The target is the ferric uptake regulator.

Target sequence: MIHLSKTQQTKYKQIVEKLKLKKIRLTDIRSIVIKMLIVSDHLTIQQIINNLESEINNINVMSVYNTIDLLLKEHIVFANTFNGKDISYEIAADKSVHLKCDDCLKVIHLDDKSIENYHFLELLDLCEKNGIKLSHFKIEGHGYCLECSSKENK

Starting minibinder sequence: NEEEIFLIELKILISEAKKQEGIYDMSVFNMAKVLFQNASEKQREKIREEFKKNGLDKLLSIVEKVSQ

Predicted complex (target, then binder):
Amino acid sequence: MIHLSKTQQTKYKQIVEKLKLKKIRLTDIRSIVIKMLIVSDHLTIQQIINNLESEINNINVMSVYNTIDLLLKEHIVFANTFNGKDISYEIAADKSVHLKCDDCLKVIHLDDKSIENYHFLELLDLCEKNGIKLSHFKIEGHGYCLECSSKENK
Amino acid sequence: NEEEIFLIELKILISEAKKQEGIYDMSVFNMAKVLFQNASEKQREKIREEFKKNGLDKLLSIVEKVSQ
């Protein structure tokens, strides 16, 4: 049984309401996967399958694919490769920033809590003036990390 | 079981890449890179086959170049 904090219960209800508005059925597998992603930082497909097998007998692994594919399509879940070795999934933040070094290919995910506290008012105003009231976004920054750009530090 | 996980991740990657139609975000590039780097040679041939079937030749070219 997955226990949600008050904040996590609020997030779960928001996700369920989004699915309802799009007439997407909330199956038991979808509900359990959403809850485990809410309480966990990130999960790989293997971890999702392992957790589901502790809750439900004889999980069809295609149900895991269908669930993750759906949640990605609805922008509820985001795929990460934090360690460069595994693909993991997490509940998407409404605002996120990833930075990539174009030389060493290091990827840095800026702290979501810090980004949530930033006010992107000029961006939101510009988007609304262009006909879109922005609800969520991702920023992908490309550059050079300090190690790779340290010509003066060589 | 590991082969099943590989096939699931490949399916997810293809679904995401097809939504982007040639202008791939960092998430799709990173997923493709990880999947290809971790793949056996048999699995890499499966990736090539599925990417070609789904019109992802440009992504395949980039991933193979980066993974050398």

All structures and outcomes here are computed predictions, and none comes from a laboratory measurement.

## Candidate 1: V34G

Binder V34, in helix 2, rests against target T81, G84, K85, D86 and I87. Imagine a binder that differs from the starting design only by V34G. How would its affinity compare?

Prediction: Much lower, so the starting design remains the running best. No reliable bound arrangement emerges. Glycine probably leaves a gap where valine fits against this target loop, and may also loosen the helix.

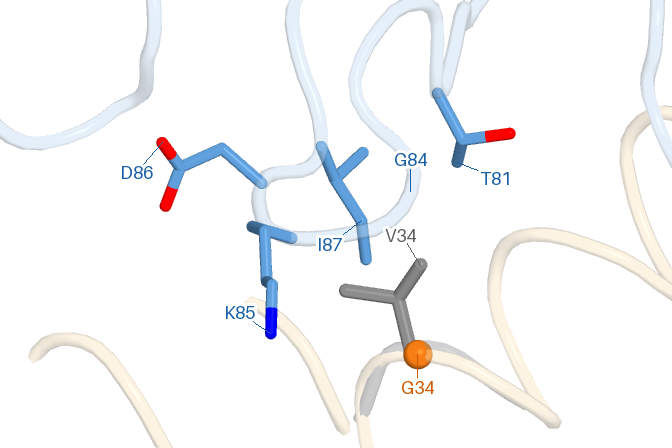
V34G overlaid on the earlier pose, with the old side chain gray, the new residue orange, and target T81 and G84 to I87 blue. In every panel, a dashed line is a polar contact in that particular model; the text counts only contacts that most of the models share.

## Candidate 2: N30I

Binder N30, in helix 2, touches target T81. Does N30I strengthen, weaken or preserve binding?

Prediction: It weakens binding greatly, by this estimate, and the binder cannot be placed with confidence. A branched, nonpolar side chain may fit poorly beside T81.

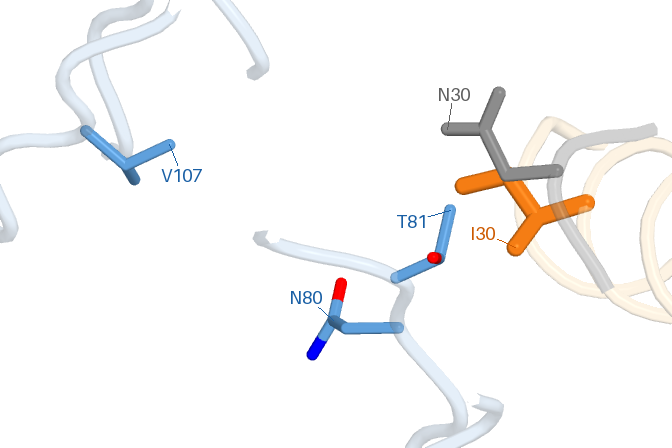
N30I with target N80, T81 and V107.

## Candidate 3: I8M

Binder I8, in helix 1, nestles among target I45, V61 and Y65. Assume I8M is introduced. Is binding expected to drop?

Prediction: Yes, it is predicted to drop, and the bound geometry becomes uncertain. Methionine is also hydrophobic, but its longer, flexible chain may fit this patch less snugly.

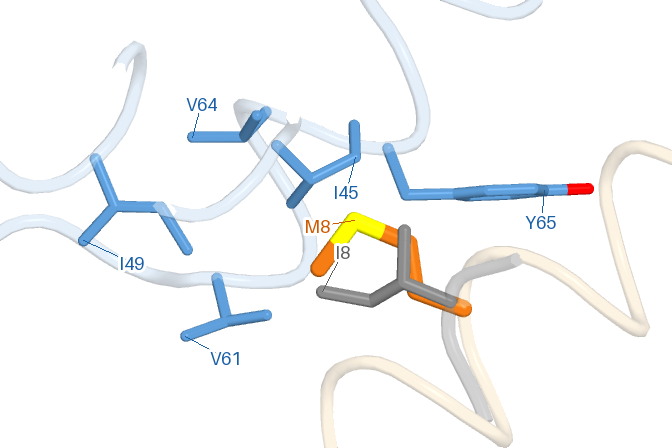
I8M among target I45, I49, V61, V64 and Y65.

## Candidate 4: M31W

Binder M31, in helix 2, lies against target A79 and I87. Is binding preserved, improved or reduced following M31W?

Prediction: Sharply reduced, with no dependable model of the complex. The rigid tryptophan rings are probably too bulky for the space methionine occupies.

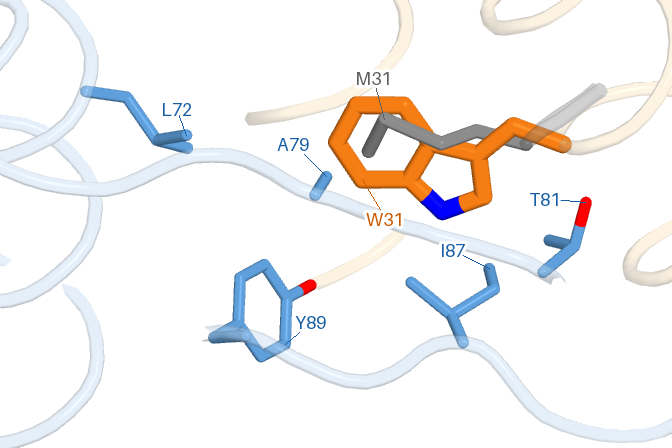
M31W with target L72, A79, T81, I87 and Y89.

## Candidate 5: K11E

Binder K11, in helix 1, runs alongside target M62 and Y65. How would affinity compare with the running best if only K11E were changed?

Prediction: Lower, and the binder's placement is unclear. Glutamate reverses the charge and offers a shorter hydrocarbon stretch to these target residues, and either change could contribute.

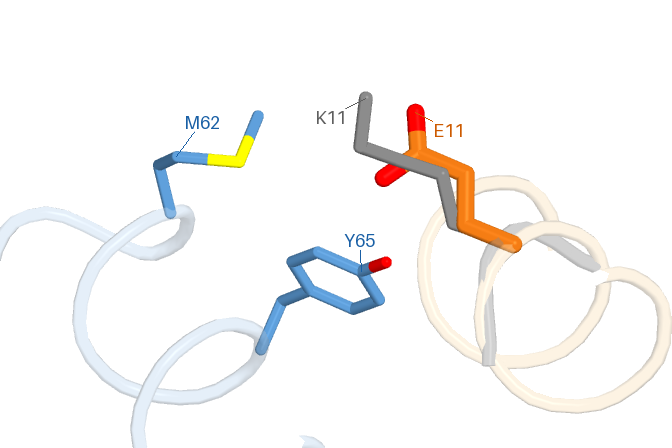
K11E beside target M62 and Y65.

## Candidate 6: E16Q

Binder E16, in helix 1, contacts target L72 and sits near target D69, which is also negatively charged. Would you estimate that E16Q strengthens, weakens or preserves binding?

Prediction: It strengthens binding greatly, by this estimate, and this candidate becomes the running best. Q16 keeps the L72 contact and hydrogen bonds to D69. The likely reason is that a neutral amide of similar size replaces repulsion with attraction.

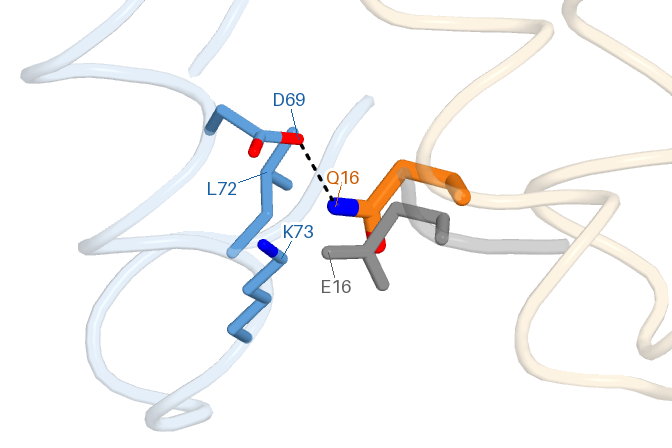
E16Q near target D69, L72 and K73.

## Candidate 7: M26L

In the running best, binder M26 of helix 2 meets target K100, V107 and E140, with a backbone hydrogen bond to E140. Suppose M26L is added. Is binding predicted to fall?

Prediction: No, it is expected to stay about level, and the mutation is not kept. Leucine retains the same contacts and backbone bond, so it appears an adequate substitute.

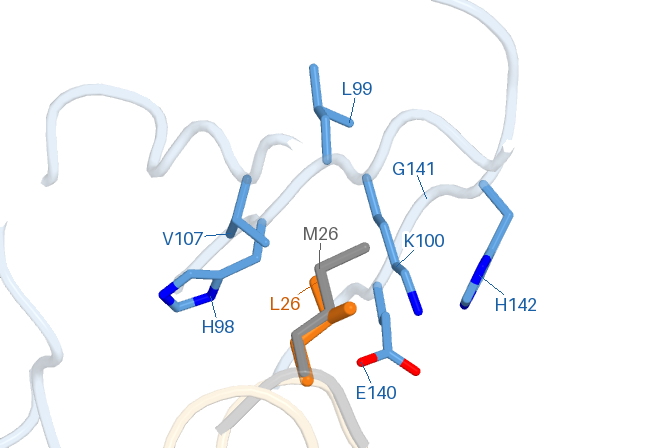
M26L with target K100, V107, E140 and H142.

## Candidate 8: K11S

Binder K11 still contacts target M62 and Y65. Does K11S leave binding preserved, improved or reduced?

Prediction: Reduced. Serine touches Y65 but seems too short to reach M62. Farther away, binder D25 loses its salt bridge to target K138 and its proximity to target E140, and binder M26 leaves target K100, suggesting a shift in the pose.

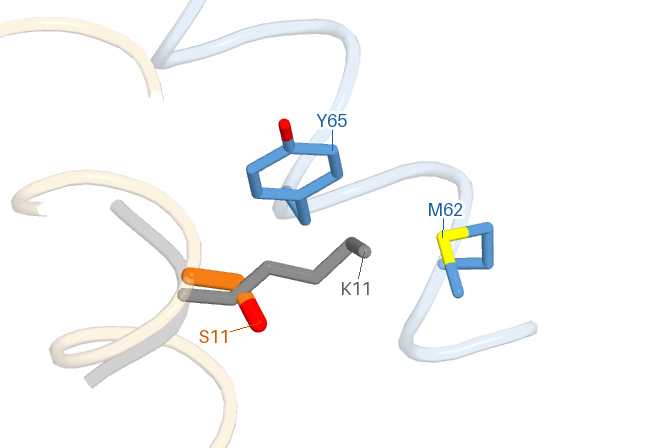
K11S beside target M62 and Y65.

## Candidate 9: M26D

Binder M26 lies on target strand residues K100, V107 and E140. Picture the running best with M26D as its only change. How would affinity compare?

Prediction: Roughly unchanged, and M26 stays. Aspartate makes no consistent target contact, so the methionine contacts appear dispensable. Binder D25 also no longer sits near the like charge of target E140, which might offset some loss.

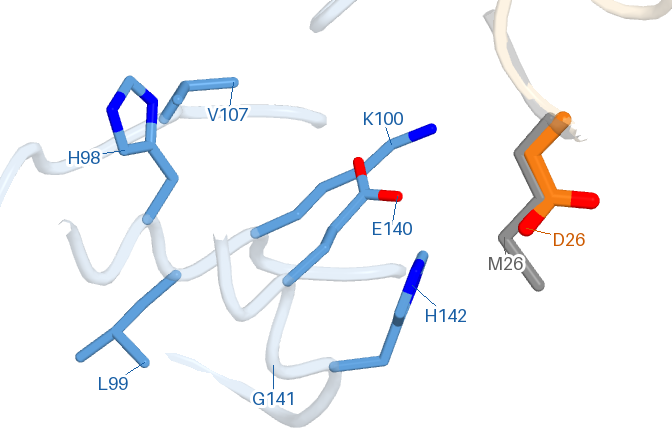
M26D with target K100, V107, E140 and H142.

## Candidate 10: I12E

Binder I12, in helix 1, presses against target Y65 and I68. Is I12E likely to strengthen, weaken or preserve binding?

Prediction: It weakens modelled binding severely, leaving no trustworthy pose. Burying a carboxylate against this hydrophobic surface is probably costly.

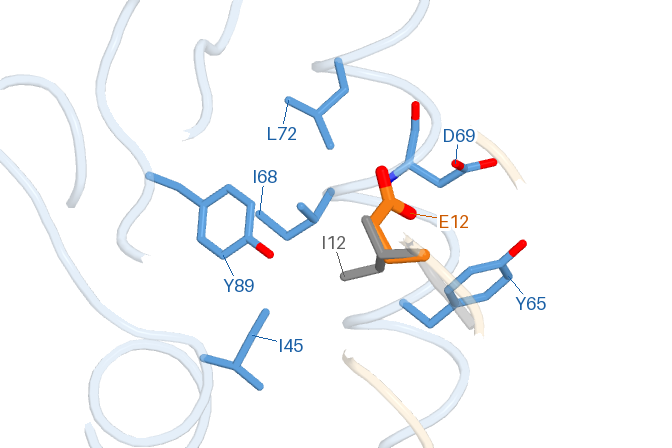
I12E overlaid on the earlier pose, near target Y65, I68, D69 and Y89.

## Candidate 11: L35Y

Binder L35, in helix 2, has no consistent contact with the target. Assume L35Y is introduced. Should binding drop?

Prediction: Yes, a steep drop is predicted, and the bound arrangement is uncertain. Interface contacts do not explain this, though the larger tyrosine might disturb packing within the binder.

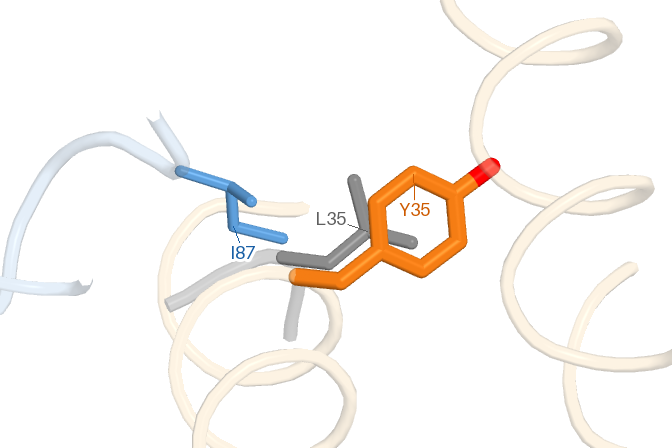
L35Y near target I87.

## Candidate 12: S15R

Binder S15, in helix 1, hydrogen bonds to target D69. Is binding preserved, improved or reduced after S15R?

Prediction: Greatly reduced, even though arginine lies against D69, forms a salt bridge with it and hydrogen bonds to target Y65. Binder K19 loses contact with target K73, and binder D25 loses its salt bridge to target K138. Accommodating the long side chain may displace the binder.

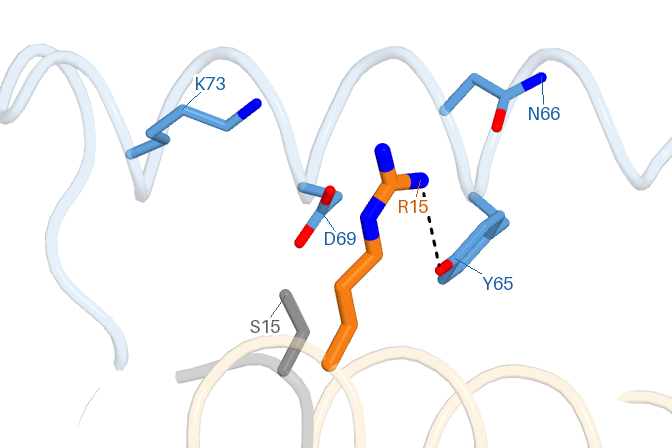
S15R with target Y65, N66, D69 and K73.

## Candidate 13: N38Q

Binder N38, in helix 2, hydrogen bonds to the backbone of target K85. How would a version carrying N38Q compare in affinity with the running best?

Prediction: About the same, so N38 stays. Glutamine rests against K85 without the hydrogen bond, apparently an even trade. The salt bridge from binder D25 to target K138 disappears here too, which suggests it is not essential.

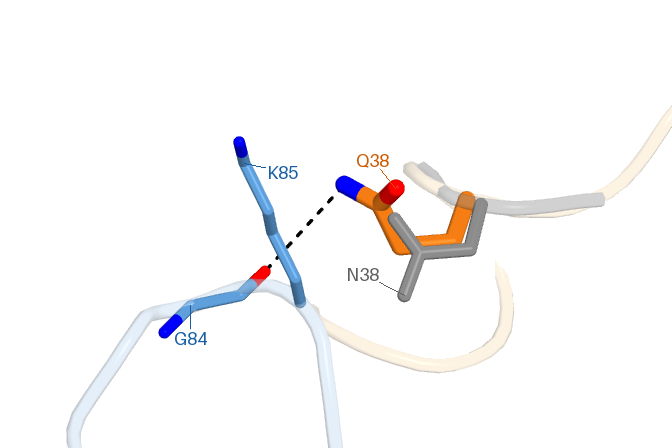
N38Q beside target G84 and K85.

## Candidate 14: E9F

Binder E9, in helix 1, only grazes target I45 and I87. What is your estimate: does E9F strengthen, weaken or preserve binding?

Prediction: It weakens computed binding greatly, and no convincing pose is found. The light original contacts do not explain so large a loss, but there may be no room for an aromatic ring despite the hydrophobic neighbours.

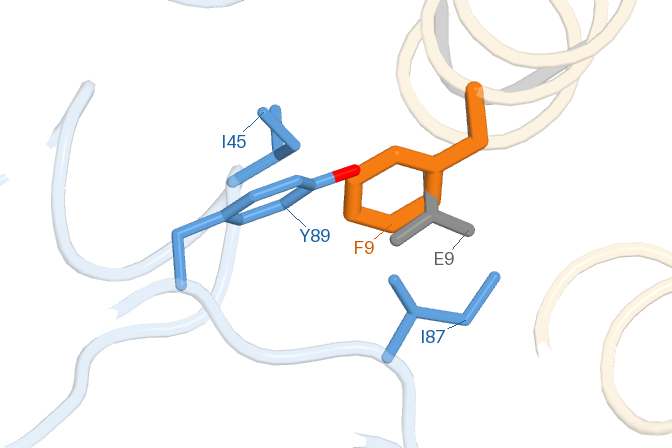
E9F overlaid on the earlier pose, near target I45, I87 and Y89.

## Candidate 15: K11V

Binder K11 spans target M62 and Y65. If K11V is introduced, is binding expected to decline?

Prediction: Yes, it is predicted to decline. Valine keeps Y65 but loses M62, and binder D25 parts from target K138 and E140. Acidic, polar and hydrophobic replacements all fall short, so lysine's reach, and perhaps its charge, seems to matter.

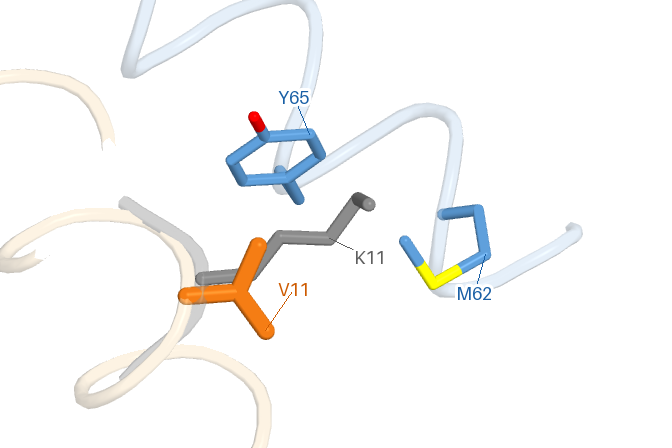
K11V beside target M62 and Y65.

## Candidate 16: S27Q

In the running best, binder S27 of helix 2 touches target F78. Is binding preserved, improved or reduced following S27Q?

Prediction: Improved, and S27Q joins E16Q in the running best. Glutamine contacts target F78 and A79, and hydrogen bonds to the A79 backbone and target K138. Its extra length probably lets it engage the strand more fully.

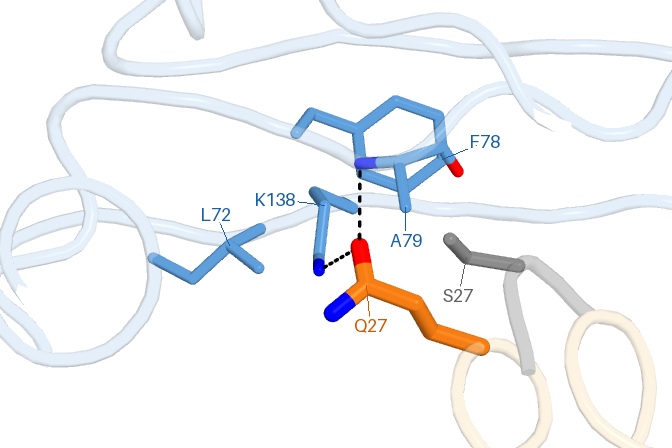
S27Q with target L72, F78, A79 and K138.

## Candidate 17: M31L

Binder M31 still meets target A79 and I87. Imagine the running best altered only by M31L. How would its affinity compare?

Prediction: Much lower. Leucine keeps both partners, and only the contact between binder V34 and target D86 is lost, which hardly explains the size of the effect. Together with M31W, this suggests the site suits a slender, unbranched side chain.

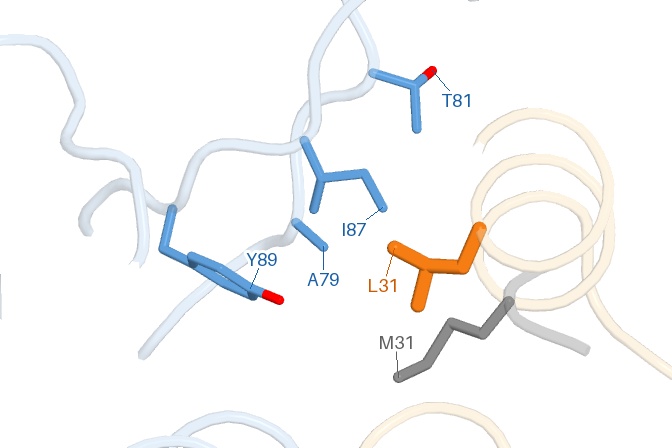
M31L with target A79, T81, I87 and Y89.

## Candidate 18: N30S

Binder N30 sits against target T81. Would N30S strengthen, weaken or preserve binding?

Prediction: It weakens binding, by this estimate. Serine still touches T81, so the contacts give no clear reason. Asparagine may combine size and polarity in a way that neither serine nor isoleucine matches.

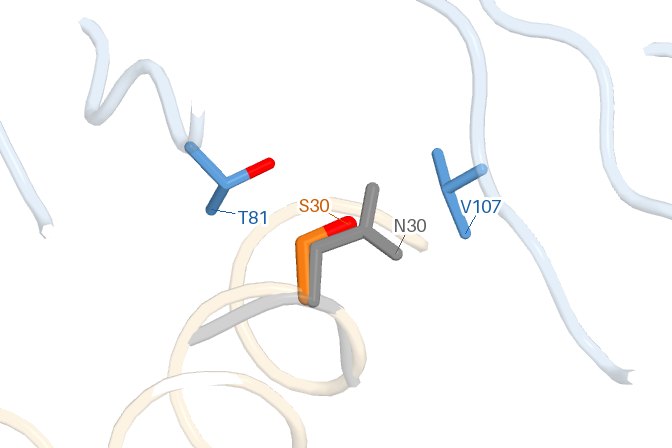
N30S near target T81 and V107, with the earlier binder overlaid on the new pose.

## Candidate 19: L13I

Binder L13, in helix 1, makes no lasting target contact. Assume L13I is introduced. Is binding predicted to drop?

Prediction: No, it is predicted to rise, and L13I enters the running best. Isoleucine just brushes target I87, while binder M31 gains contact with target Y89 and binder K19 comes near the like charge of target K73. The benefit may be indirect, through a subtle repacking of the binder's helices.

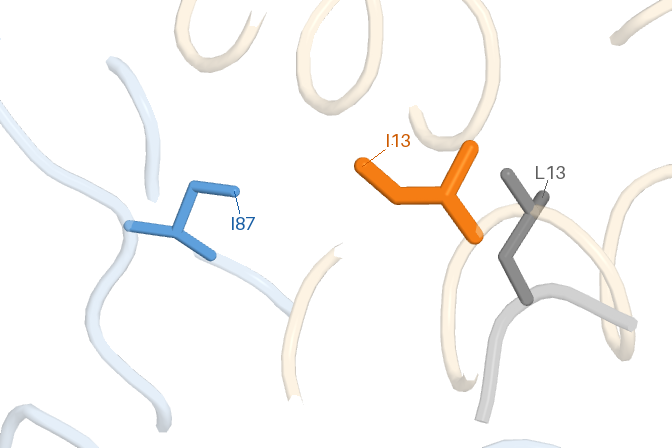
L13I near target I87.

## What the predictions favor

The best design overall carries L13I/E16Q/S27Q. It is predicted to bind far better than the starting design, and its interface is modelled with confidence.

Final sequence: NEEEIFLIELKIIISQAKKQEGIYDMQVFNMAKVLFQNASEKQREKIREEFKKNGLDKLLSIVEKVSQ

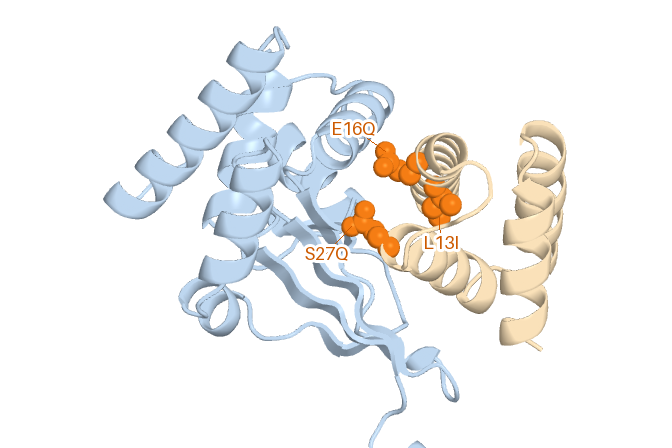
The final complex, with the target pale blue, the binder pale orange and the L13I/E16Q/S27Q side chains as orange spheres.

On binder helix 1, the predictions favor isoleucines at 8 and 12 against the hydrophobic patch of target I45, V61, Y65 and I68, with a long lysine at 11 reaching target M62. Facing target D69, they favor neutral hydrogen bond donors: a small serine at 15 and glutamine at 16. Isoleucine is preferred to leucine at 13, despite little direct contact.

On binder helix 2, they favor glutamine at 27 against target F78 and A79, asparagine at 30 beside target T81, flexible methionine at 31 among target A79, I87 and Y89, and valine at 34 against the target loop. Position 26 tolerates leucine or aspartate, and 38 tolerates glutamine.

The predictions disfavor acidic residues at binder positions 11, 12 and 16, bulky replacements at 9, 15, 31 and 35, and shorter ones at 11, 30 and 34. Hydrophobicity alone is not enough, as I8M, N30I and M31L all lower predicted binding.